How does a binder hold a surface where greasy and charged groups lie side by side? The target, a response regulatory domain-containing protein, presents helices and loops that mix aliphatic and aromatic side chains with acidic ones. A nanobody has to cover the hydrocarbon without cutting the carboxylates off from water or polar partners.

Target sequence: MPRVLIVDDQKFVRDALRDLLAAKEPYWELSEAANGHEAVDLVRRTTPEVVVLDIVMDGMGGVAAAYEIQAIAPETKIVFISTHYTVGEASIITHLVGTGAFVQKADTARLLIPTIKRLLEEAGQPA

Starting nanobody: EVQLVESGGGVVQPGGSLRLSCVASRIISSSSFFAWYRQTPGNQRDWLATILYDHLKGYADSVKGRFTVSRDNAKNTVYLQMNSLRPEDTALYYCRDFNRDYWGQGTLVTVSS

The two are predicted to dock like this:
């Protein structure tokens, strides 16, 4: 059963993403974190297969969190979500962190689940 | 509210050097992710350099080897050291705080030939 961690500092975003994933993938095990530090702590304890991670967060932002997650759980897949990003910015972040798929927040209803499934399949996990 | 203020721009001859500063109005944590960009009229802002922590740095190919990004968290400041400046480096230079998605007002660099 895939375990998916949802990370965003805005509760209504976490609620919307949780509702989307639970409705379409009822067998996925969902957890949430409200900030980068909490996300890293949960990854250390539970080692989820996928982390859906907002870039823009106060304190430890998504890029720093992804860097820390890759250090402690290198098999964990990362999907960054953001209101805006450019191809250049995605390349910079992927080069720095070593991994990550990107989905704009406006596209999550259409693209998030297919993106997670693709990453799970590349890792040999059941989708 | 977070404000970012760039300074250190000016007029310099080709081959010259400038050091830009970006001062944040609030405390910068070591996990804050900053970047430098530049913009010419009619174009989008181009990424130049990024820094995470004190040591994780990235550079665009056009500036690699000439520009160096650094930070001094005690002074709430991120720096861009620009060496071997060329006329095509003439632009308005911005810093960006990715954690809060804030931009500064920009500082103008003119490299005259």
């Amino acid at each position: 059963m895939p375990r998916v961690l949802i990370v965003d500092d805005q509760k209504f975003v976490r609620d919307a993403l949780r509702d989307l994933l639970a409705a379409k993938e009822p067998y996925w095990e969902l957890s949430e974190a409200a900030n980068g530090h909490e996300a890293v702590d949960l990854v250390r304890r539970t080692t989820p297969e996928v982390v859906v991670l907002d870039i823009v967060m106060d304190g430890m932002g998504g890029v720093a969190a992804a860097y820390e997650i890759q250090a402690i759980a290198p098999e964990t897949k990362i999907v960054f979500i953001s209101t805006h990003y450019t191809v250049g910015e995605a390349s910079i972040i992927t080069h720095l962190v070593g991994t990550g798929a990107f989905v704009q927040k406006a596209d999550t209803a259409r693209l998030l689940i297919p993106t997670i499934k693709r990453l799970l399949e590349e890792a040999g996990q059941p989708a | 509210e977070v404000q970012l203020v760039e300074s250190g721009g000016g007029v310099v001859q080709p081959g010259g050097s400038l050091r830009l500063s970006c001062v944040a109005s609030r405390i910068i944590s070591s996990s804050s992710f900053f970047a430098w960009y530049r913009q010419t009229p009619g174009n989008q802002r181009d990424w130049l350099a990024t820094i995470l922590y004190d040591h994780l740095k990235g550079y665009a190919d056009s500036v690699k080897g000439r520009f160096t990004v650094s930070r001094d968290n005690a002074k709430n400041t991120v720096y861009l050291q620009m060496n071997s400046l060329r006329p095509e480096d003439t632009a308005l230079y911005y810093c960006r705080d990715f954690n809060r998605d804030y931009w500064g007002q920009g500082t103008l660099v003119t490299v005259s030939s």

All structures and binding changes here come from computation, and none has been measured. Residues are numbered sequentially along each chain, without an antibody numbering scheme. Each round is compared with the parent sequence, the best design up to that point.

## Round 1: Y53L

Would the Y53L variant be preferred over the parent sequence?

Result: No, the parent is predicted to bind far better. In the binder's CDR2 loop, Tyr53 rests against target Tyr67 and hydrogen-bonds to target Glu68. Leucine has neither the ring nor the hydroxyl, which probably explains the loss, although the variant cannot be placed reliably on the target.

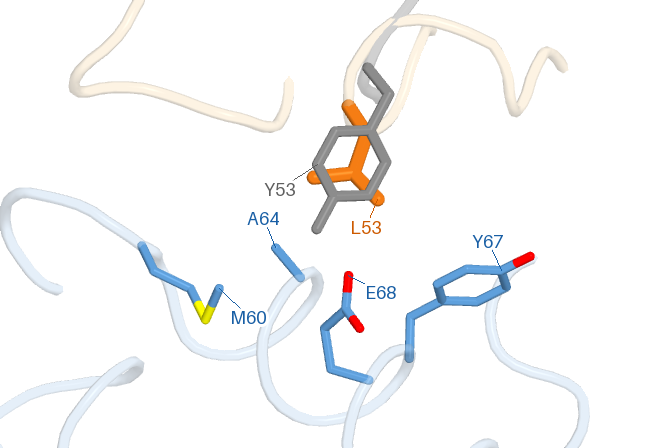
Y53L beside target Met60, Ala64, Tyr67 and Glu68, with the old side chain gray, the new one orange and target residues blue. Throughout, dashed lines are the polar contacts of just the one model drawn; the description keeps to bonds found in a majority of the models.

## Round 2: T50V+D101F

Does T50V+D101F bind less well than the parent sequence?

Result: Yes, much less well in the prediction. Binder Thr50 touches target Ile92, and binder Asp101 touches target Val56. Both swaps replace polar groups with hydrocarbon, but no dependable complex emerges, and neither can be blamed alone.

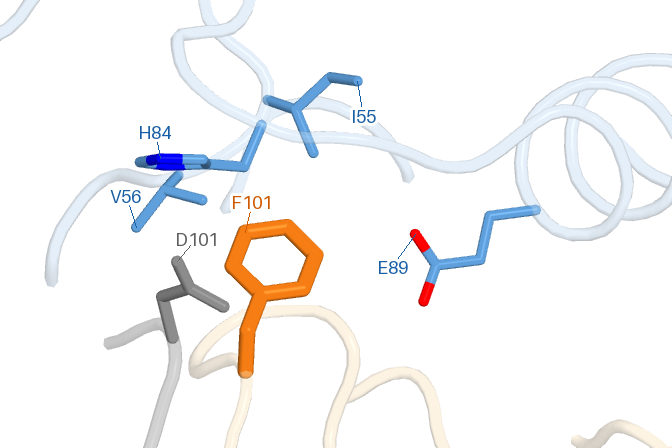
D101F near target Ile55, Val56, His84 and Glu89.

## Round 3: Y53V

What would you expect if Y53V were applied to the binder?

Result: Expect far weaker binding. Short, branched valine offers no hydrogen bond to target Glu68 and less surface to target Tyr67. This explanation is inferred from the parent, since the variant's position is uncertain.

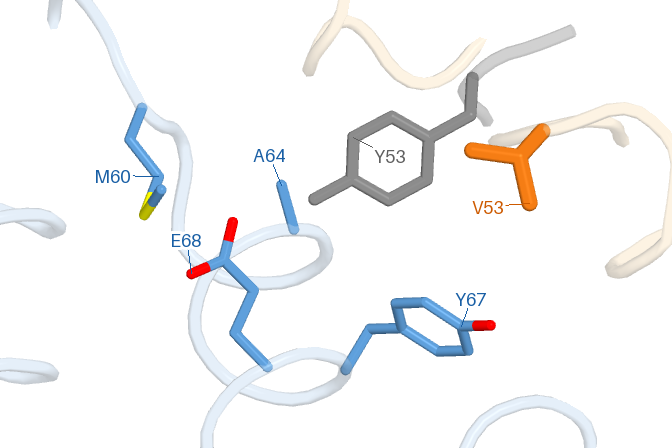
Y53V near target Met60, Ala64, Tyr67 and Glu68.

## Round 4: F98H+R100W

Would F98H+R100W engage the target better than the parent sequence?

Result: No, its computed binding is far worse. In the parent's CDR3, Phe98 lies against target Glu89 and Arg100 forms a salt bridge with target Asp58. Tryptophan cannot keep that charge pair, but with two swaps and no trustworthy structure, the cause stays open.

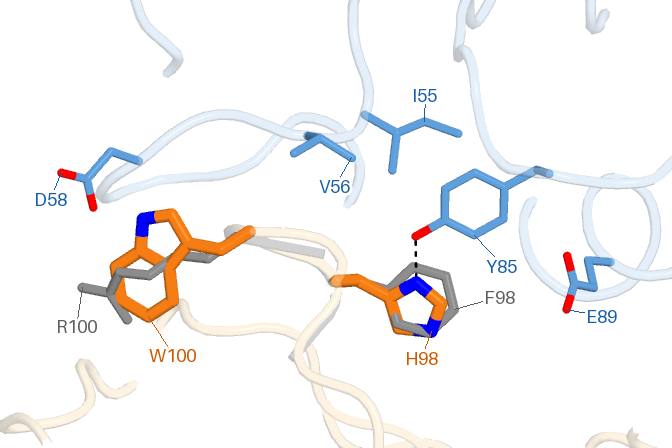
F98H+R100W with target Ile55, Val56, Asp58, Tyr85 and Glu89.

## Round 5: R96Q

Does R96Q weaken the hold on the target?

Result: Yes, predicted binding falls steeply. Binder Arg96 makes a salt bridge with target Glu89, and the glutamine variant finds no clear placement. Removing that pairing with nothing to compensate appears costly in this parent.

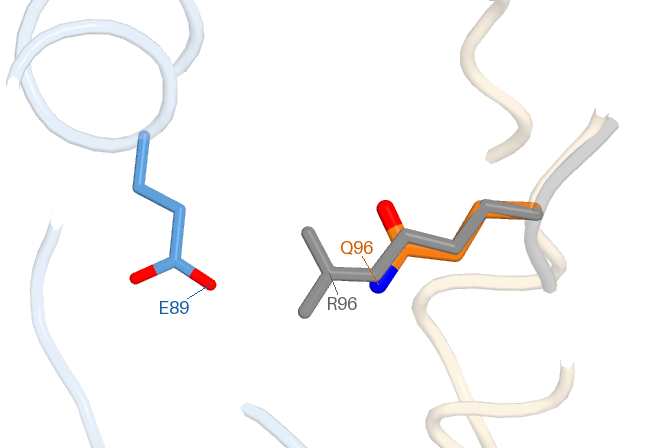
R96Q beside target Glu89.

## Round 6: S29D+L56R+R96W+F98W

What should happen with S29D+L56R+R96W+F98W?

Result: Expect much weaker binding. Binder Ser29 grazes target Gly59, binder Leu56 leans on target Tyr67, and binder Arg96 and Phe98 both meet target Glu89. Two new charges and two bulky rings could disrupt these contacts in several ways, and the modelled complex is too uncertain to distinguish them.

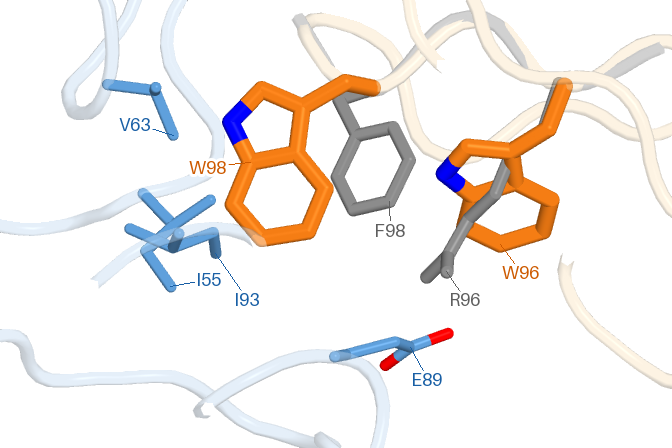
R96W+F98W, with the variant laid onto the earlier design's pose, near target Ile55, Val63, Glu89 and Ile93.

## Round 7: S32G+Y53G+F98M+R100G

Would S32G+Y53G+F98M+R100G be favored over the parent sequence?

Result: No, the prediction strongly favors the parent, which is still the starting nanobody. Binder Ser32 has no lasting contact, but the other glycines remove side chains that engage target Tyr67, Glu68 and Asp58, while methionine replaces the ring beside target Glu89. The variant has no reliable pose, and the individual effects cannot be separated.

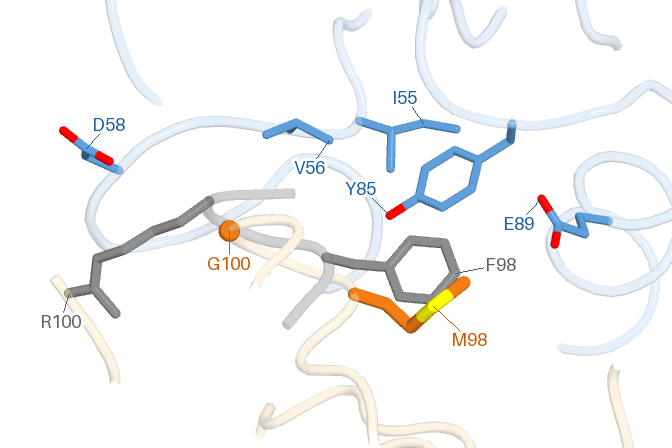
F98M+R100G with target Ile55, Val56, Asp58, Tyr85 and Glu89.

## Round 8: F33L+T50V+G58M+F98M

Does F33L+T50V+G58M+F98M bind less well than the parent sequence?

Result: No, it is predicted to bind better and becomes the parent. Binder Met58 reaches target His95 and Leu96, where glycine made no consistent contact. Binder Val50 meets target Leu96, whereas threonine met target Ile92. Binder Met98 trades the old ring's contact with target Glu89 for packing and a backbone hydrogen bond with target Tyr85.

There are losses too. Binder Leu33 keeps target Val63 but gives up target Ile93 and Leu96, and binder Asp101 leaves target Val56. The new contacts plausibly outweigh these, though credit belongs to the four swaps together.

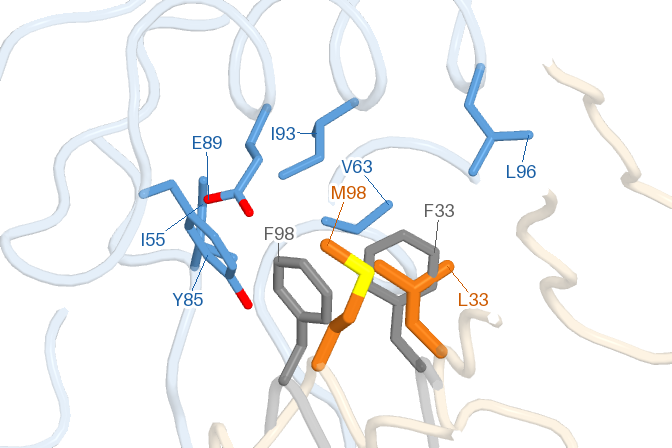
F33L+F98M among target Ile55, Val63, Tyr85, Glu89, Ile93 and Leu96.

## Round 9: N99D

What would you expect from N99D?

Result: Expect stronger binding, and the swap is carried forward. Binder Asp99 retains asparagine's backbone-to-backbone hydrogen bond with target Met57 but loses the bond to the backbone of target Gly59. The side chain keeps its size and gains a negative charge. The contacts do not explain the improvement.

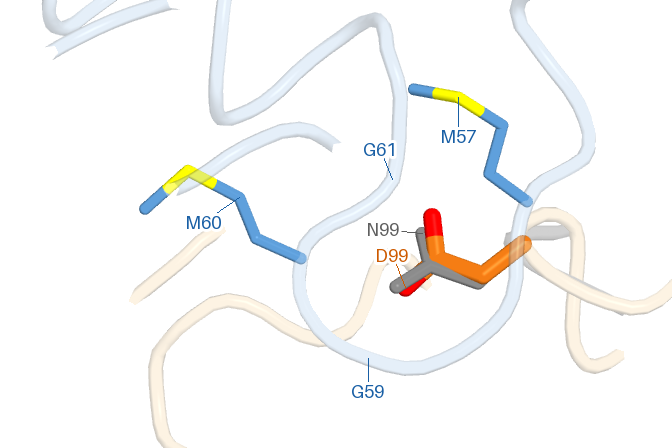
N99D beside target Met57, Gly59, Met60 and Gly61.

## Round 10: R96L+D101F

Would R96L+D101F be preferred over the parent sequence?

Result: Yes, modelled binding improves, and both swaps are kept. Binder Asp101, which by now touches and hydrogen-bonds to target His84, gives way to a ring lying against target His84 and Tyr85. Binder Leu96 only brushes target Tyr85, and target Glu89 loses both its salt bridge and its hydrogen bond from binder Tyr37. Elsewhere, binder Leu52 gains target Tyr67 and binder Met98 gains target Ile93.

Added packing seems to repay the lost polar bonds. D101F and T50V, which lost together in round 2, are now both in the parent, suggesting that their value depends on the surrounding sequence.

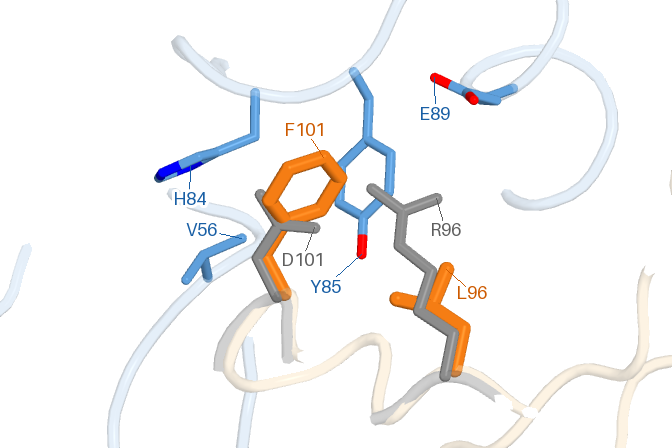
R96L+D101F with target Val56, His84, Tyr85 and Glu89.

## Round 11: S30D

Does S30D bind less well than the parent sequence?

Result: No, it is computed to bind better and becomes the parent. Neither serine nor aspartate at this CDR1 position holds a steady contact. However, binder Leu52 gains target Leu96, and binder Arg100 adds packing against target Asp58 and a hydrogen bond to the backbone of target Met57. The benefit may be indirect, perhaps through loop positioning.

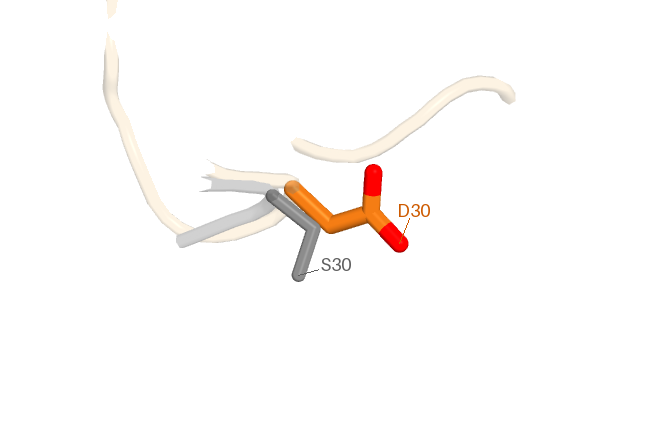
S30D, with no target residue close enough to draw.

## Round 12: L96R+F101N

What should follow if the binder receives L96R+F101N?

Result: Expect weaker binding, so the parent stays. Target Glu89 regains its salt bridge with binder Arg96 and its hydrogen bond with binder Tyr37. Binder Asn101 touches and hydrogen-bonds to target His84 but lacks the ring's contact with target Tyr85. Binder Val50, Leu52 and Met98 lose target Ile92, Leu96 and Ile93, respectively. As in round 10, packing appears to be worth more here than the polar bonds.

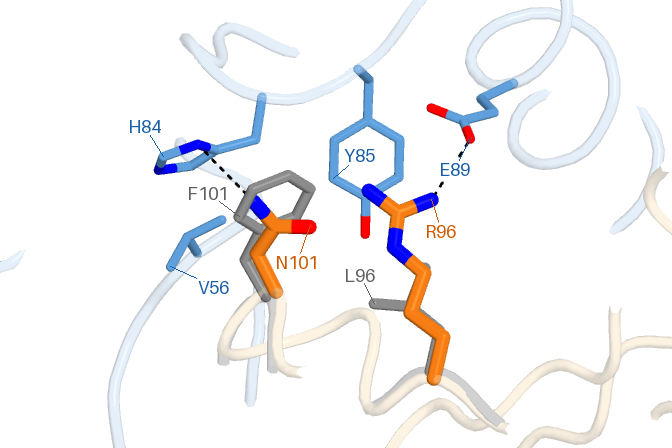
L96R+F101N with target Val56, His84, Tyr85 and Glu89.

## Round 13: Y53G

Would Y53G engage the target better than the parent sequence?

Result: No, predicted binding is far poorer. Glycine loses the tyrosine's contacts with target Tyr67 and Glu68. Binder Val50 also parts from target Ile92, and binder Leu52 from target Leu96, suggesting that the tyrosine helps seat its CDR2 neighbors.

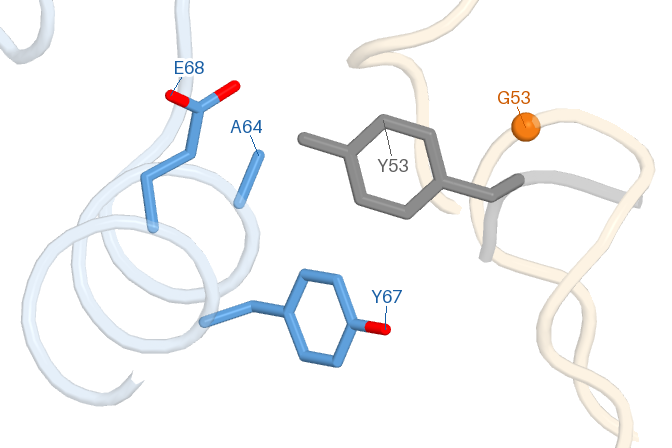
Y53G near target Ala64, Tyr67 and Glu68.

## Round 14: D99E

Does D99E bind less well than the parent sequence?

Result: Yes, less well by prediction, and it is dropped. Binder Glu99 touches target Ile55 but loses the backbone hydrogen bond with target Met57. Binder Met98 shifts from target Tyr85 to target Glu89 and Ile92, binder Phe101 picks up target Glu89, and binder His55 loses its hydrogen bond to target Tyr67. Since the charge is unchanged, the extra methylene probably disturbs the loop's fit.

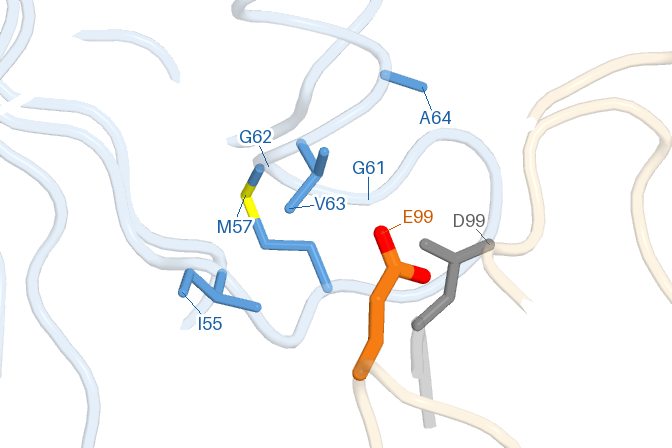
D99E among target Ile55, Met57, Gly61, Gly62, Val63 and Ala64.

## Round 15: Y53Q+L96V+D97L+R100D

What would you expect of Y53Q+L96V+D97L+R100D?

Result: Expect a large loss of binding. Binder Leu96 and Asp97 only skim target Tyr85, whereas Y53Q removes the ring beside target Tyr67 and R100D puts an acid in place of the partner of target Asp58. Lost packing and charge repulsion are plausible causes, but no swap is isolated and the variant's placement is unresolved.

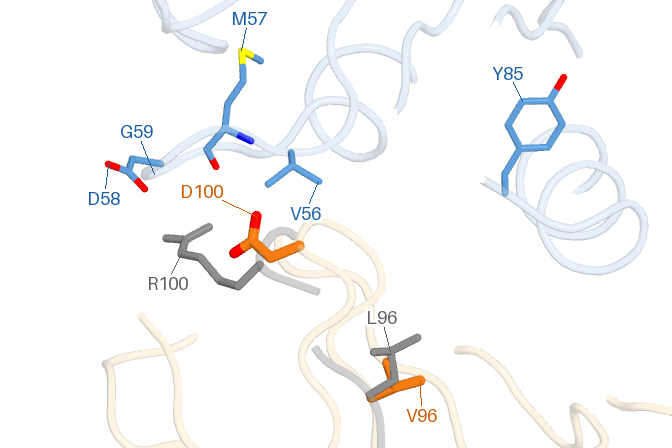
L96V+R100D with target Val56, Met57, Asp58, Gly59 and Tyr85.

## Round 16: L33Y

Would L33Y be preferred over the parent sequence?

Result: No, the parent is predicted to bind far better. Binder Leu33 touches target Val63, while tyrosine also reaches target Ile93 and Leu96, as the original phenylalanine did. The contacts alone do not explain the loss. Crowding or a poorly satisfied hydroxyl among nonpolar groups may be responsible.

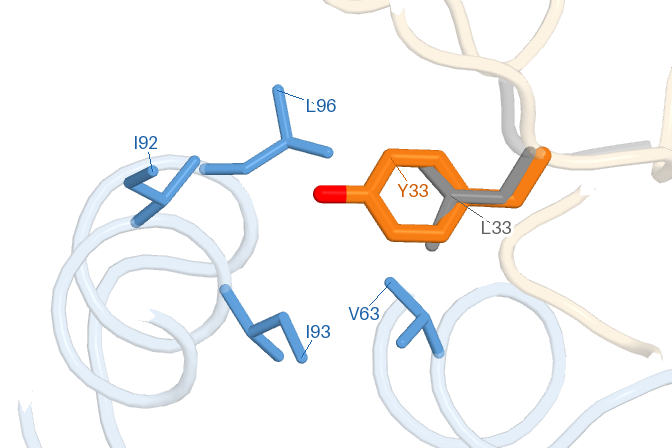
L33Y among target Val63, Ile92, Ile93 and Leu96.

## Which design comes out ahead?

The round 11 design is best overall, carrying S30D+F33L+T50V+G58M+R96L+F98M+N99D+D101F. It is predicted to bind far better than the start, with a confidently modelled interface.

Final sequence: EVQLVESGGGVVQPGGSLRLSCVASRIISDSSLFAWYRQTPGNQRDWLAVILYDHLKMYADSVKGRFTVSRDNAKNTVYLQMNSLRPEDTALYYCLDMDRFYWGQGTLVTVSS

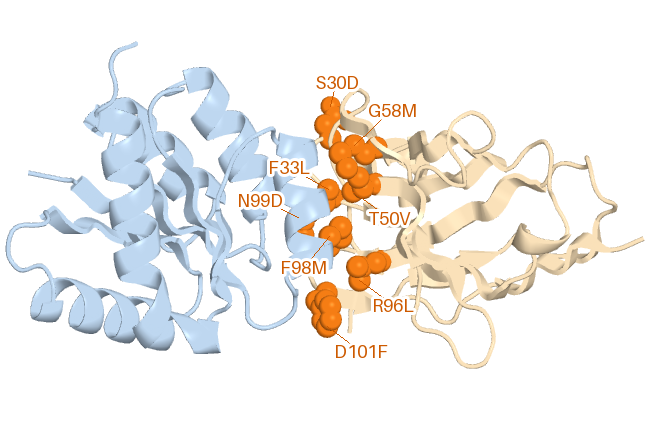
The final complex, with the target pale blue, the binder pale orange and side chains that differ from the start as orange spheres.

## What does this target want from a binder?

The predictions favor a nonpolar surface over the target's helices. Binder Leu33, Trp47, Val50, Leu52, Leu56 and Met58 together cover target Val63, Ala64, Tyr67, Ile92, His95 and Leu96. The clearest preference is for tyrosine at binder position 53, with its ring against target Tyr67 and a hydrogen bond to target Glu68.

In CDR3, they favor binder Leu96, Met98 and Phe101 around target His84 and Tyr85, although each arrived with other swaps. Polar contacts hold the target's acidic loop: binder Asp99 pairs backbones with target Met57, and binder Arg100 bridges to target Asp58. Aspartate at binder position 30 also helps, apparently indirectly.

The predictions argue against leucine, valine or glycine at binder position 53, tyrosine at 33 and glutamate at 99. Every variant replacing binder Arg100 also loses, though none changes it alone. Regaining the salt bridge to target Glu89 is disfavored when it comes at the cost of the surrounding packing.